# Nanobody design against a putative UPF0189 family protein

The target was a putative UPF0189 family protein from Octadecabacter arcticus.

Target sequence: MITAKLGDITKIPAQAIVNSANPSLLAGGGVCGAIHRAAGPQLELSCRAIDCIKPGKAVMTNAFELPAEYVIHAVGPRYMDGNRGEADVLAQTYRSICQLVEEHRITSISIPSIETGIYRFPLDLAAEIAIVTLRKFVPESLNATFICFDDATLAAYAERLK

Starting nanobody, numbered sequentially along the chain: QVQLVETGGGLVQAGGSLRLSCATSGFTLSEYSMGWYRQAPGKERELVASIRRSGSTVYADSVKGRFTISRDNAKNTISLEMNSLKPDDTAVYYCNIFDYDTLRYANWGQGTQVTVSS

Computed backbone of the complex, before any changes:
């Protein structure tokens, strides 16, 4: 079941929390920074040990002090003009999340709006790609919740879940 | 599937030293990130030290200056030299590698017990 709600992703329990990560996997701004601060310093240490991964990919770590078992670090595209394959890379990012969920038999995930903050991916397009991709690849047993930090983000995801 | 075998654990007094070894097989170590992890009872498994593909190292703050990770590509081994051991270092120690083709860790082994007594 796929749902959306307003909230702070670092406070809401789930088996896994998705981090909107950059390719270096290190703490950034926005939701990425909040996740690293809430998890404590061992999250960033684990990410430094992995080094870099490419856009469209995801890796899983322990969640440490977050209210979860795992963090799924998902690296989306930097949005430029929409004509450089950004939509396809974002769809692949969500598919990479789904692959980790299936492999680890994860039953609940909290997901931010990937790449719509710092990287400025258009909100309505990002929500469409997220929901279409999850509906295609998510197991029926998964409880997936988009955790939105403001009303505009929530409206975009809620409209597409109807 | 890669097999990882940890050895070198044991009982040691505080202030003592141990050297852990991880035997690996069937691949070139310089193509992976590899590390030592530990898990104390009732706690999450945590990274202790890692050596990246570049050869640069990462250490947890709790072990900096006391522990040294190294690799020997010719012998396919990863080592952790542990000095100035403290009771808080008591845990099961595991090695693992990160495979950049799959973006996954290898299967975890049985580990080796390190017990530091006062």

Every structure described here, and every gain, loss or lack of change in binding, was computed rather than measured.

## CDR3 and CDR2 on the target's helices and strand

What L103W produced was far weaker predicted binding. In the starting design, L103 of CDR3 lay against target residues K57 and V59, on a strand. With tryptophan there, the binder could not be placed reliably on the target. The indole ring may have been too bulky for a spot that suited leucine.

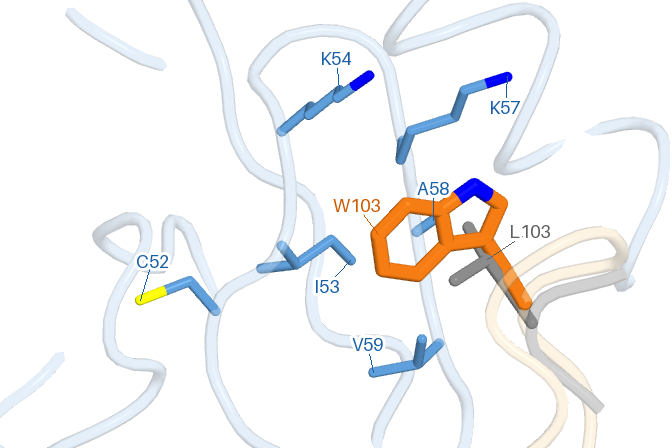
L103W beside target K57, A58 and V59, with the old side chain in gray, the new one in orange and the target's residues in blue. These views use one predicted model apiece and draw its polar contacts as dashes; the text goes by what most predictions agree on, which may be fewer bonds.

The S50G/F98G mutant was predicted to engage the target far less strongly than the starting design did. Binder S50, in CDR2, had rested on target A49, while F98, in CDR3, had covered target I50 and V59. No dependable complex emerged once those side chains were gone. Losing an aromatic ring from a hydrophobic patch was a likely cause, but this mutant alone could not separate the substitutions.

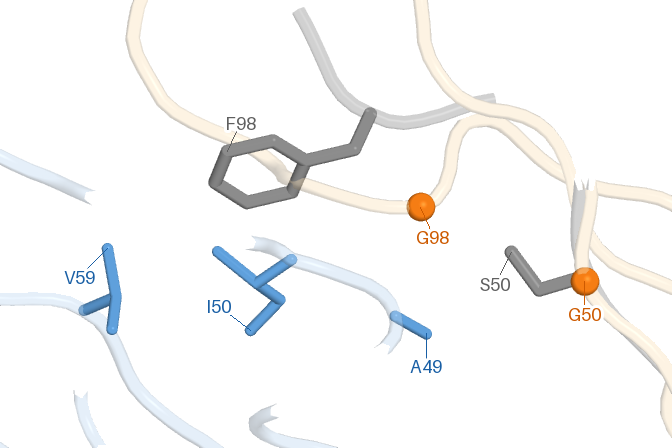
S50G/F98G, laid onto the earlier design's pose, with target A49, I50 and V59.

With V58I/Y100H, predicted binding improved. In CDR2, I58 sat against L45 and R48 of a target helix, as valine had. In CDR3, H100 kept tyrosine's hydrogen bond to the backbone of target I50 and still leaned on that residue. The slightly larger isoleucine or the more compact histidine may have fitted better, but the partners were unchanged and neither substitution was tried alone. This mutant became the working design.

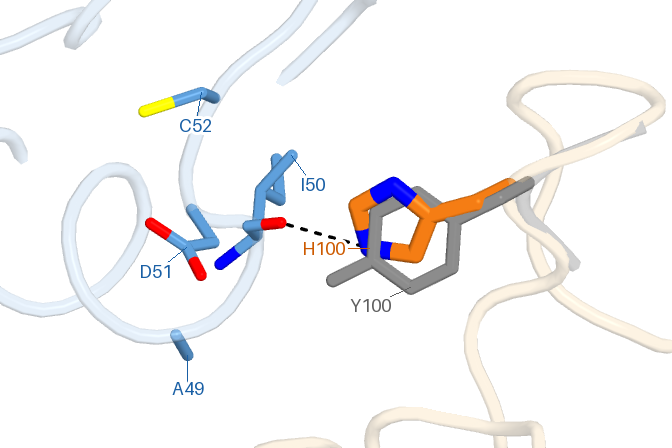
The Y100H substitution of V58I/Y100H, with target A49, I50, D51 and C52.

R104A produced much weaker modelled binding. The binder's R104, in CDR3, had lain along L100 of another target helix and formed a salt bridge with target E103. Alanine made no lasting contact. Arginine appeared to do double duty here, offering a hydrocarbon stem to the leucine and a positive tip to the glutamate, and a methyl group could replace neither.

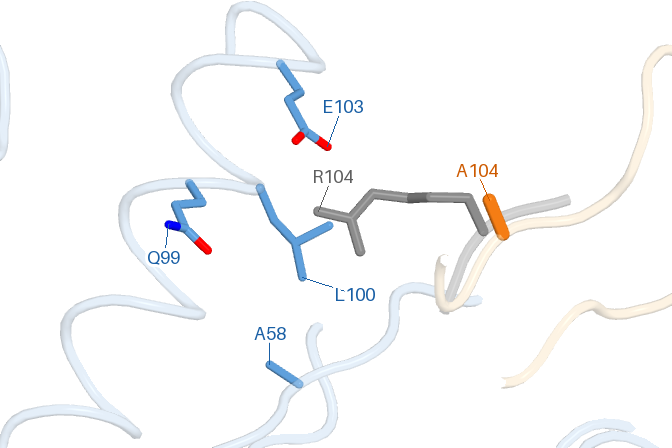
R104A near target Q99, L100 and E103.

## CDR1 and the CDR3 side chains

The Y32N mutant was predicted to engage the target more strongly than the working design did. Neither tyrosine nor asparagine at this CDR1 position touched the target consistently, and the differences lay elsewhere. The neighboring S33 gained a hydrogen bond to the backbone of target I50, and R53 in CDR2 came to rest against target D51 and formed a salt bridge with it. The backbone of framework residue L47 lost a hydrogen bond to target Q42. The benefit was probably indirect, with the smaller residue letting nearby loops settle differently. Y32N was carried forward.

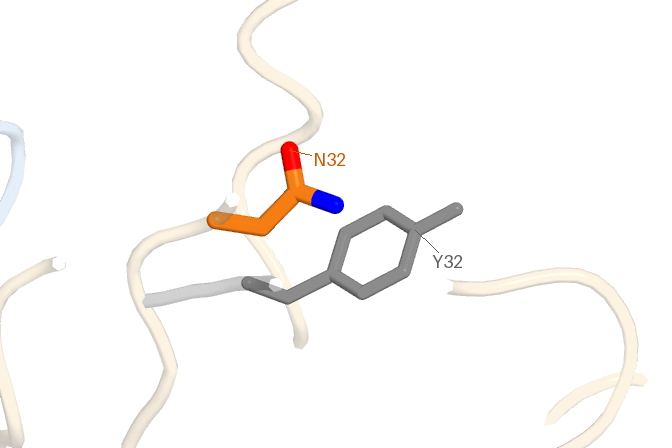
Y32N, with no target residue close enough to be drawn.

With L103G/R104G, predicted binding deteriorated sharply. These substitutions removed the leucine that met target K57 and V59 and the arginine that met target L100 and E103, and the binder's position became uncertain. Adjacent glycines may also have loosened CDR3. Since removing the arginine side chain had already been very costly, the leucine's share could not be judged.

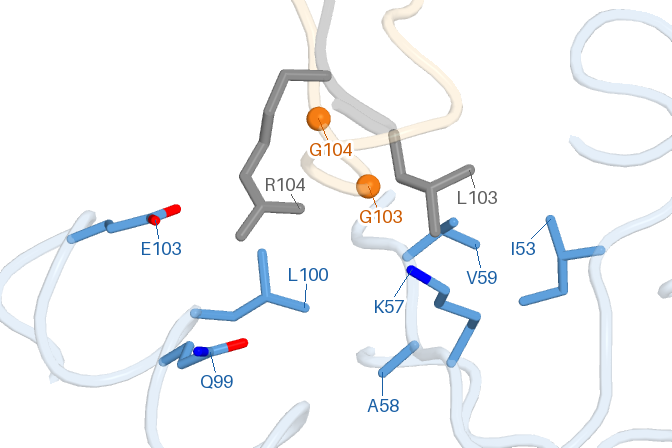
L103G/R104G with target K57, V59, L100 and E103.

What T28I/M34N produced was essentially unaltered predicted binding. Both positions were in CDR1, and neither held a steady contact with the target before or after substitution. Making one more hydrophobic and the other more polar brought no clear advantage, so the working design stayed as it was.

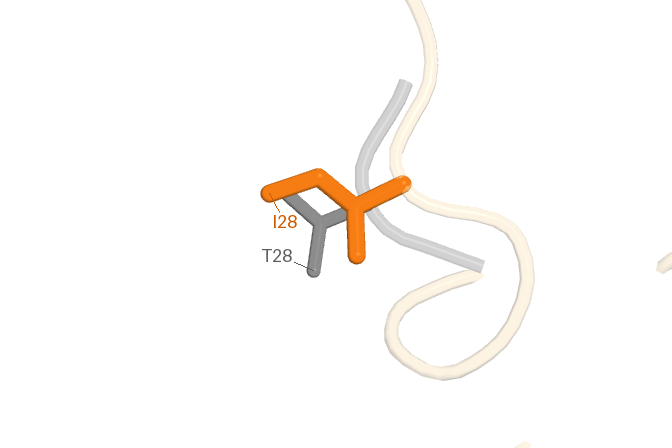
The T28I substitution of T28I/M34N, with no target residue near enough to show.

The mutant with M34N alone was expected to engage the target about as strongly as the working design did. Asparagine, like methionine, stayed out of the interface, which also made it unlikely that the paired mutant had hidden large opposing effects. M34N was not kept. Position 34 usually points into a nanobody's core, so a neutral prediction for binding did not establish that the fold would be equally stable.

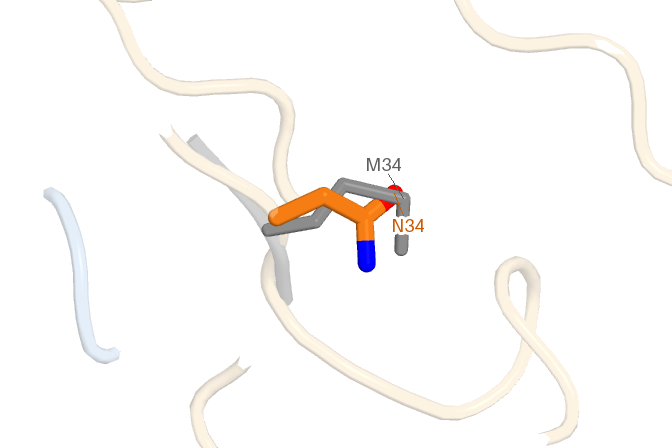
M34N, with no target residue within drawing range.

With F98G on its own, modelled binding fell steeply. Without the phenyl ring against target I50 and V59, no trustworthy binding arrangement was found. This substitution was therefore probably enough to account for the earlier S50G/F98G result. The ring seemed to anchor CDR3 by bridging hydrophobic side chains from a target helix and a target strand.

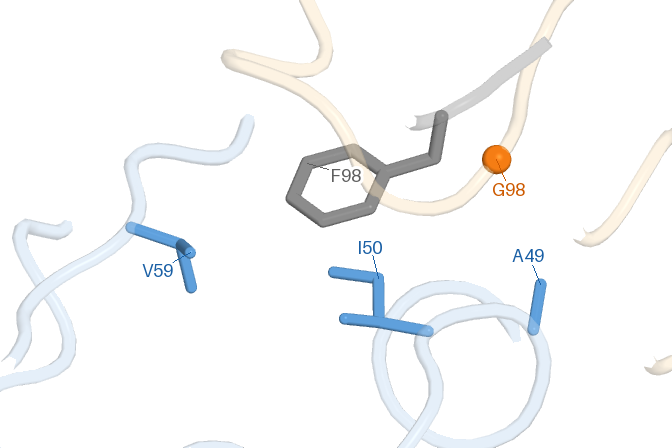
F98G facing target A49, I50 and V59.

R104F produced far weaker predicted binding. Phenylalanine still reached target L100 and also lay against target E103, but it could not form arginine's salt bridge. Together with R104A, this suggested that filling the space was not enough and that the target's glutamate needed a positively charged partner.

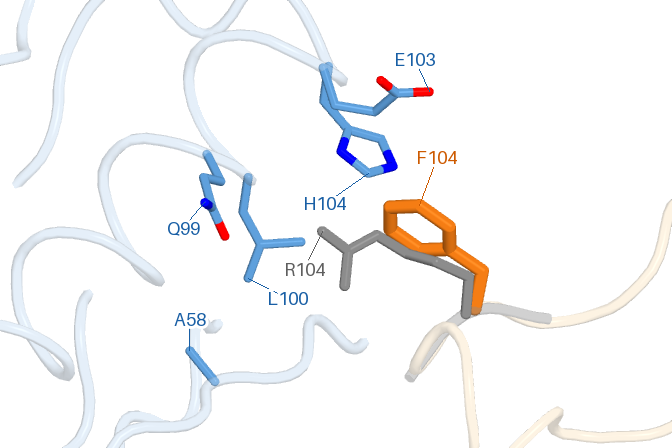
R104F beside target L100, E103 and H104.

## CDR2 and CDR1 around target residues 48 to 52

The R53F mutant was predicted to engage the target less strongly than the working design did. Binder R53 had lain against D51 in a target loop, formed a salt bridge with it and hydrogen-bonded to the backbone of target C52. Phenylalanine kept only the packing on D51. Binder S54 gained hydrogen bonds to that aspartate and I58 reached target A49, while S33 lost its bond to the backbone of target I50. The new contacts apparently did not make up for placing a nonpolar ring beside an acidic residue.

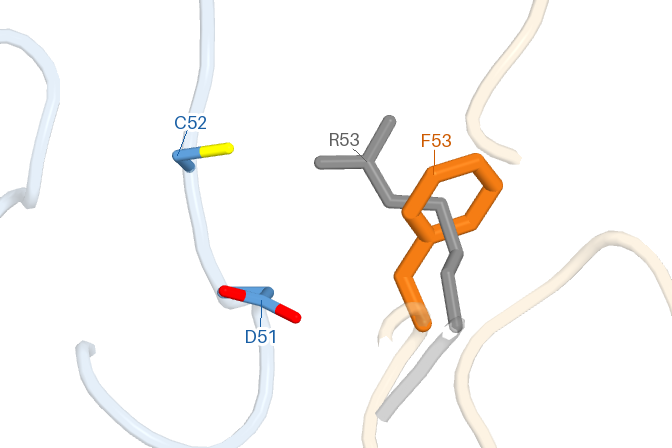
R53F next to target D51 and C52.

With S50A, predicted binding improved. Alanine sat against target A49 just as serine had. Around it, binder S33 and Y105 gained packing on target I50, and the backbone of L47 recovered its hydrogen bond to target Q42. R53 stopped lying against target D51 but kept the salt bridge. Serine had shown no hydrogen bond to the target, so a plain methyl group probably suited this nonpolar spot better and let the surfaces close up. S50A joined the working design.

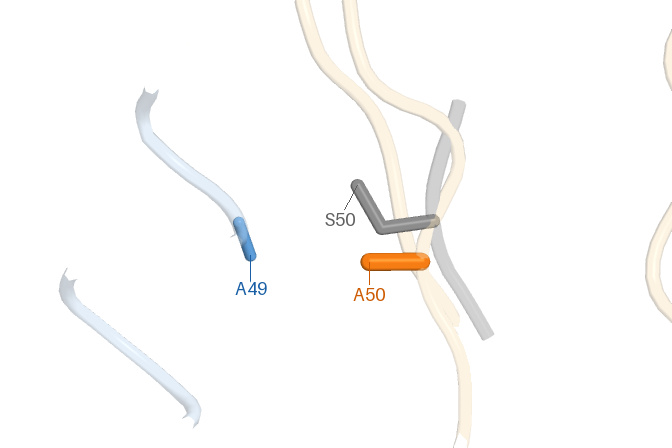
S50A opposite target A49.

What R52W produced was much weaker modelled binding. In the working design, R52 of CDR2 hydrogen-bonded to the backbone of target R48 and formed a salt bridge with target D51. Tryptophan kept a hydrogen bond to that backbone and rested on R48, but the salt bridge disappeared. Binder S33 also lost its hydrogen bond and packing with target I50. The cost probably came from the missing charge, along with a rigid ring that disturbed the neighboring CDR1.

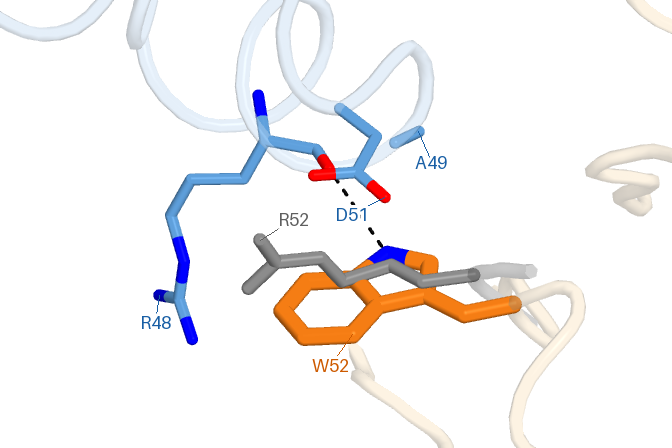
R52W with target R48, A49 and D51.

The S33F/R104Y mutant was predicted to engage the target far less strongly than the working design did. Binder S33 had hydrogen-bonded to the backbone of target A49 and I50 and nestled against I50, whereas phenylalanine only lay on A49. Binder Y104 touched target L100, E103 and H104 but formed no salt bridge. Elsewhere, R52 gained packing on target A49, while the binder's A50 and H100 lost their packing on target A49 and I50, respectively. Crowding at position 33 and loss of charge at 104 were both plausible causes, and their effects could not be separated.

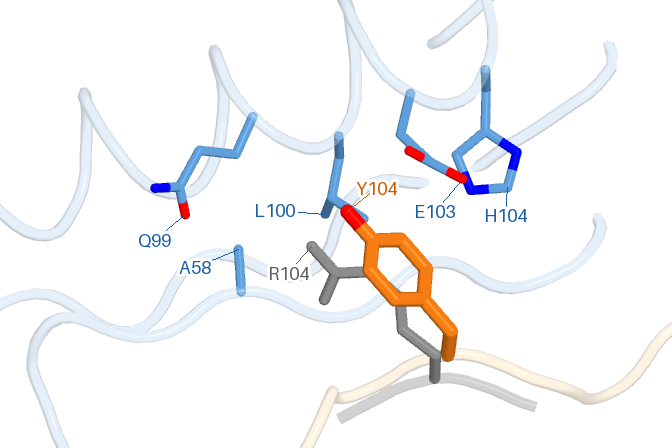
The R104Y substitution of S33F/R104Y, with target L100, E103 and H104.

## CDR3 from target I50 to target E103

With Y105M, predicted binding persisted about unchanged. Y105 in CDR3 had touched target I50, and methionine made no regular contact. Binder S33 also lost its packing on I50, while R53 again lay against target D51. The tyrosine's contact therefore seemed peripheral, or easily compensated. The working design retained Y105.

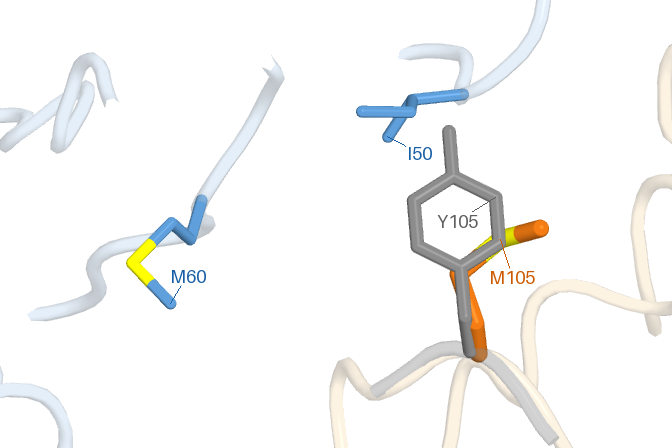
Y105M near target I50 and M60.

L103K produced far weaker predicted binding. Lysine still met target V59 and gained a backbone-to-backbone hydrogen bond with target M60, but it lost leucine's contact with target K57, and the binder shifted. Framework residue E44 gave up its hydrogen bond to target N62 and came close to the like-charged target E65. Binder R52 lost its salt bridge with target D51, and the backbone bond to target Q42 passed from L47 to R45. The backbone of S54 gained a bond to target D51. A positive charge beside target K57 may have driven the shift. Taken with L103W, this pointed to a need for a medium-sized, uncharged side chain.

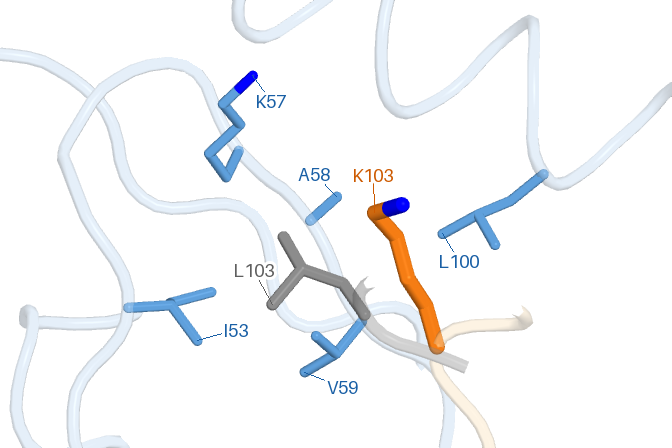
L103K with target K57, A58 and V59.

The F98Y mutant was expected to engage the target less strongly than the working design did. Tyrosine covered target I50 and V59 as phenylalanine had, but binder S33 and Y105 lost their packing on I50, and L47 lost its backbone bond to target Q42. R53 gained packing and a backbone hydrogen bond with target D51. The ring probably preserved much of what glycine had lost, while the added hydroxyl seemed to fit the hydrophobic patch poorly.

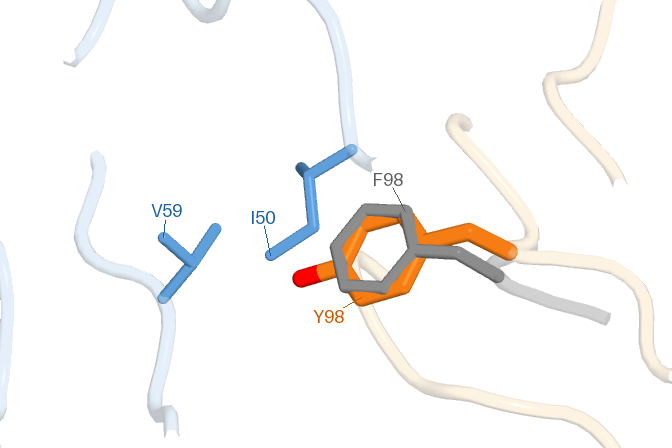
F98Y against target I50 and V59.

With R53A/R104Y, predicted binding deteriorated greatly. Binder R53 had supplied a salt bridge to target D51 and a hydrogen bond to the backbone of target C52, and R104 had held target L100 and E103. Without these arginines, the complex could not be modelled with confidence. Neither substitution was tried alone, but the result agreed with the earlier losses on removing either charge.

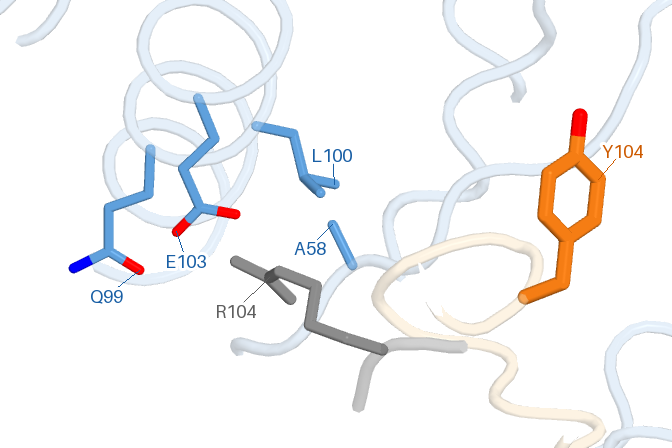
The R104Y substitution of R53A/R104Y, laid onto the earlier design's pose, with target Q99, L100 and E103.

## The interface as a whole

The best design carried Y32N/S50A/V58I/Y100H. It was predicted to bind far better than the starting nanobody, and its interface was modelled with confidence.

Final sequence: QVQLVETGGGLVQAGGSLRLSCATSGFTLSENSMGWYRQAPGKERELVAAIRRSGSTIYADSVKGRFTISRDNAKNTISLEMNSLKPDDTAVYYCNIFDHDTLRYANWGQGTQVTVSS

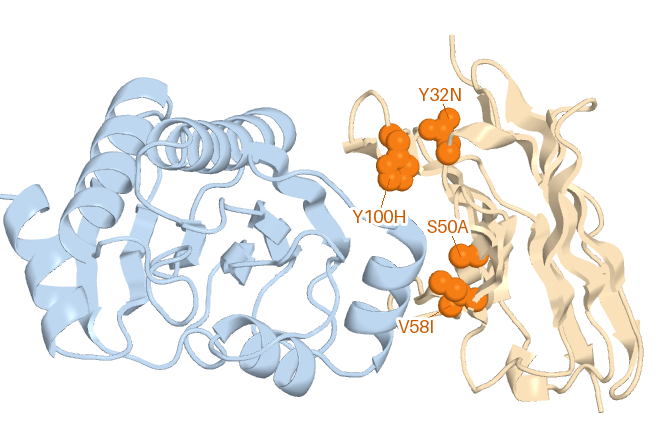
The whole final complex, with the target in pale blue, the binder in pale orange and the side chains that differ from the start as orange spheres.

The predictions favored a hydrophobic center flanked by positive charges. At the center, binder F98 covered target I50 and V59, and a medium-sized aliphatic residue, L103, met target K57 and V59. On the flanks, binder R104 paired with target E103 while lying on target L100, and binder R52 and R53 paired with target D51.

Near target A49 and I50, the favored design used compact side chains: a nonpolar A50 and a hydrogen-bonding S33, helped indirectly by N32. Binder I58, on target L45 and R48, and H100, on target I50, were favored as a pair. Framework residues E44 and L47 added contacts with target N62, Q42 and L45. The substitutions tried at binder positions 28, 34 and 105 made little difference.

The predictions argued against removing the ring at binder position 98 or adding a hydroxyl to it, and against extra bulk or positive charge at 103. They also disfavored trading the arginines at 52, 53 or 104 for uncharged residues, even aromatic ones that still touched the target.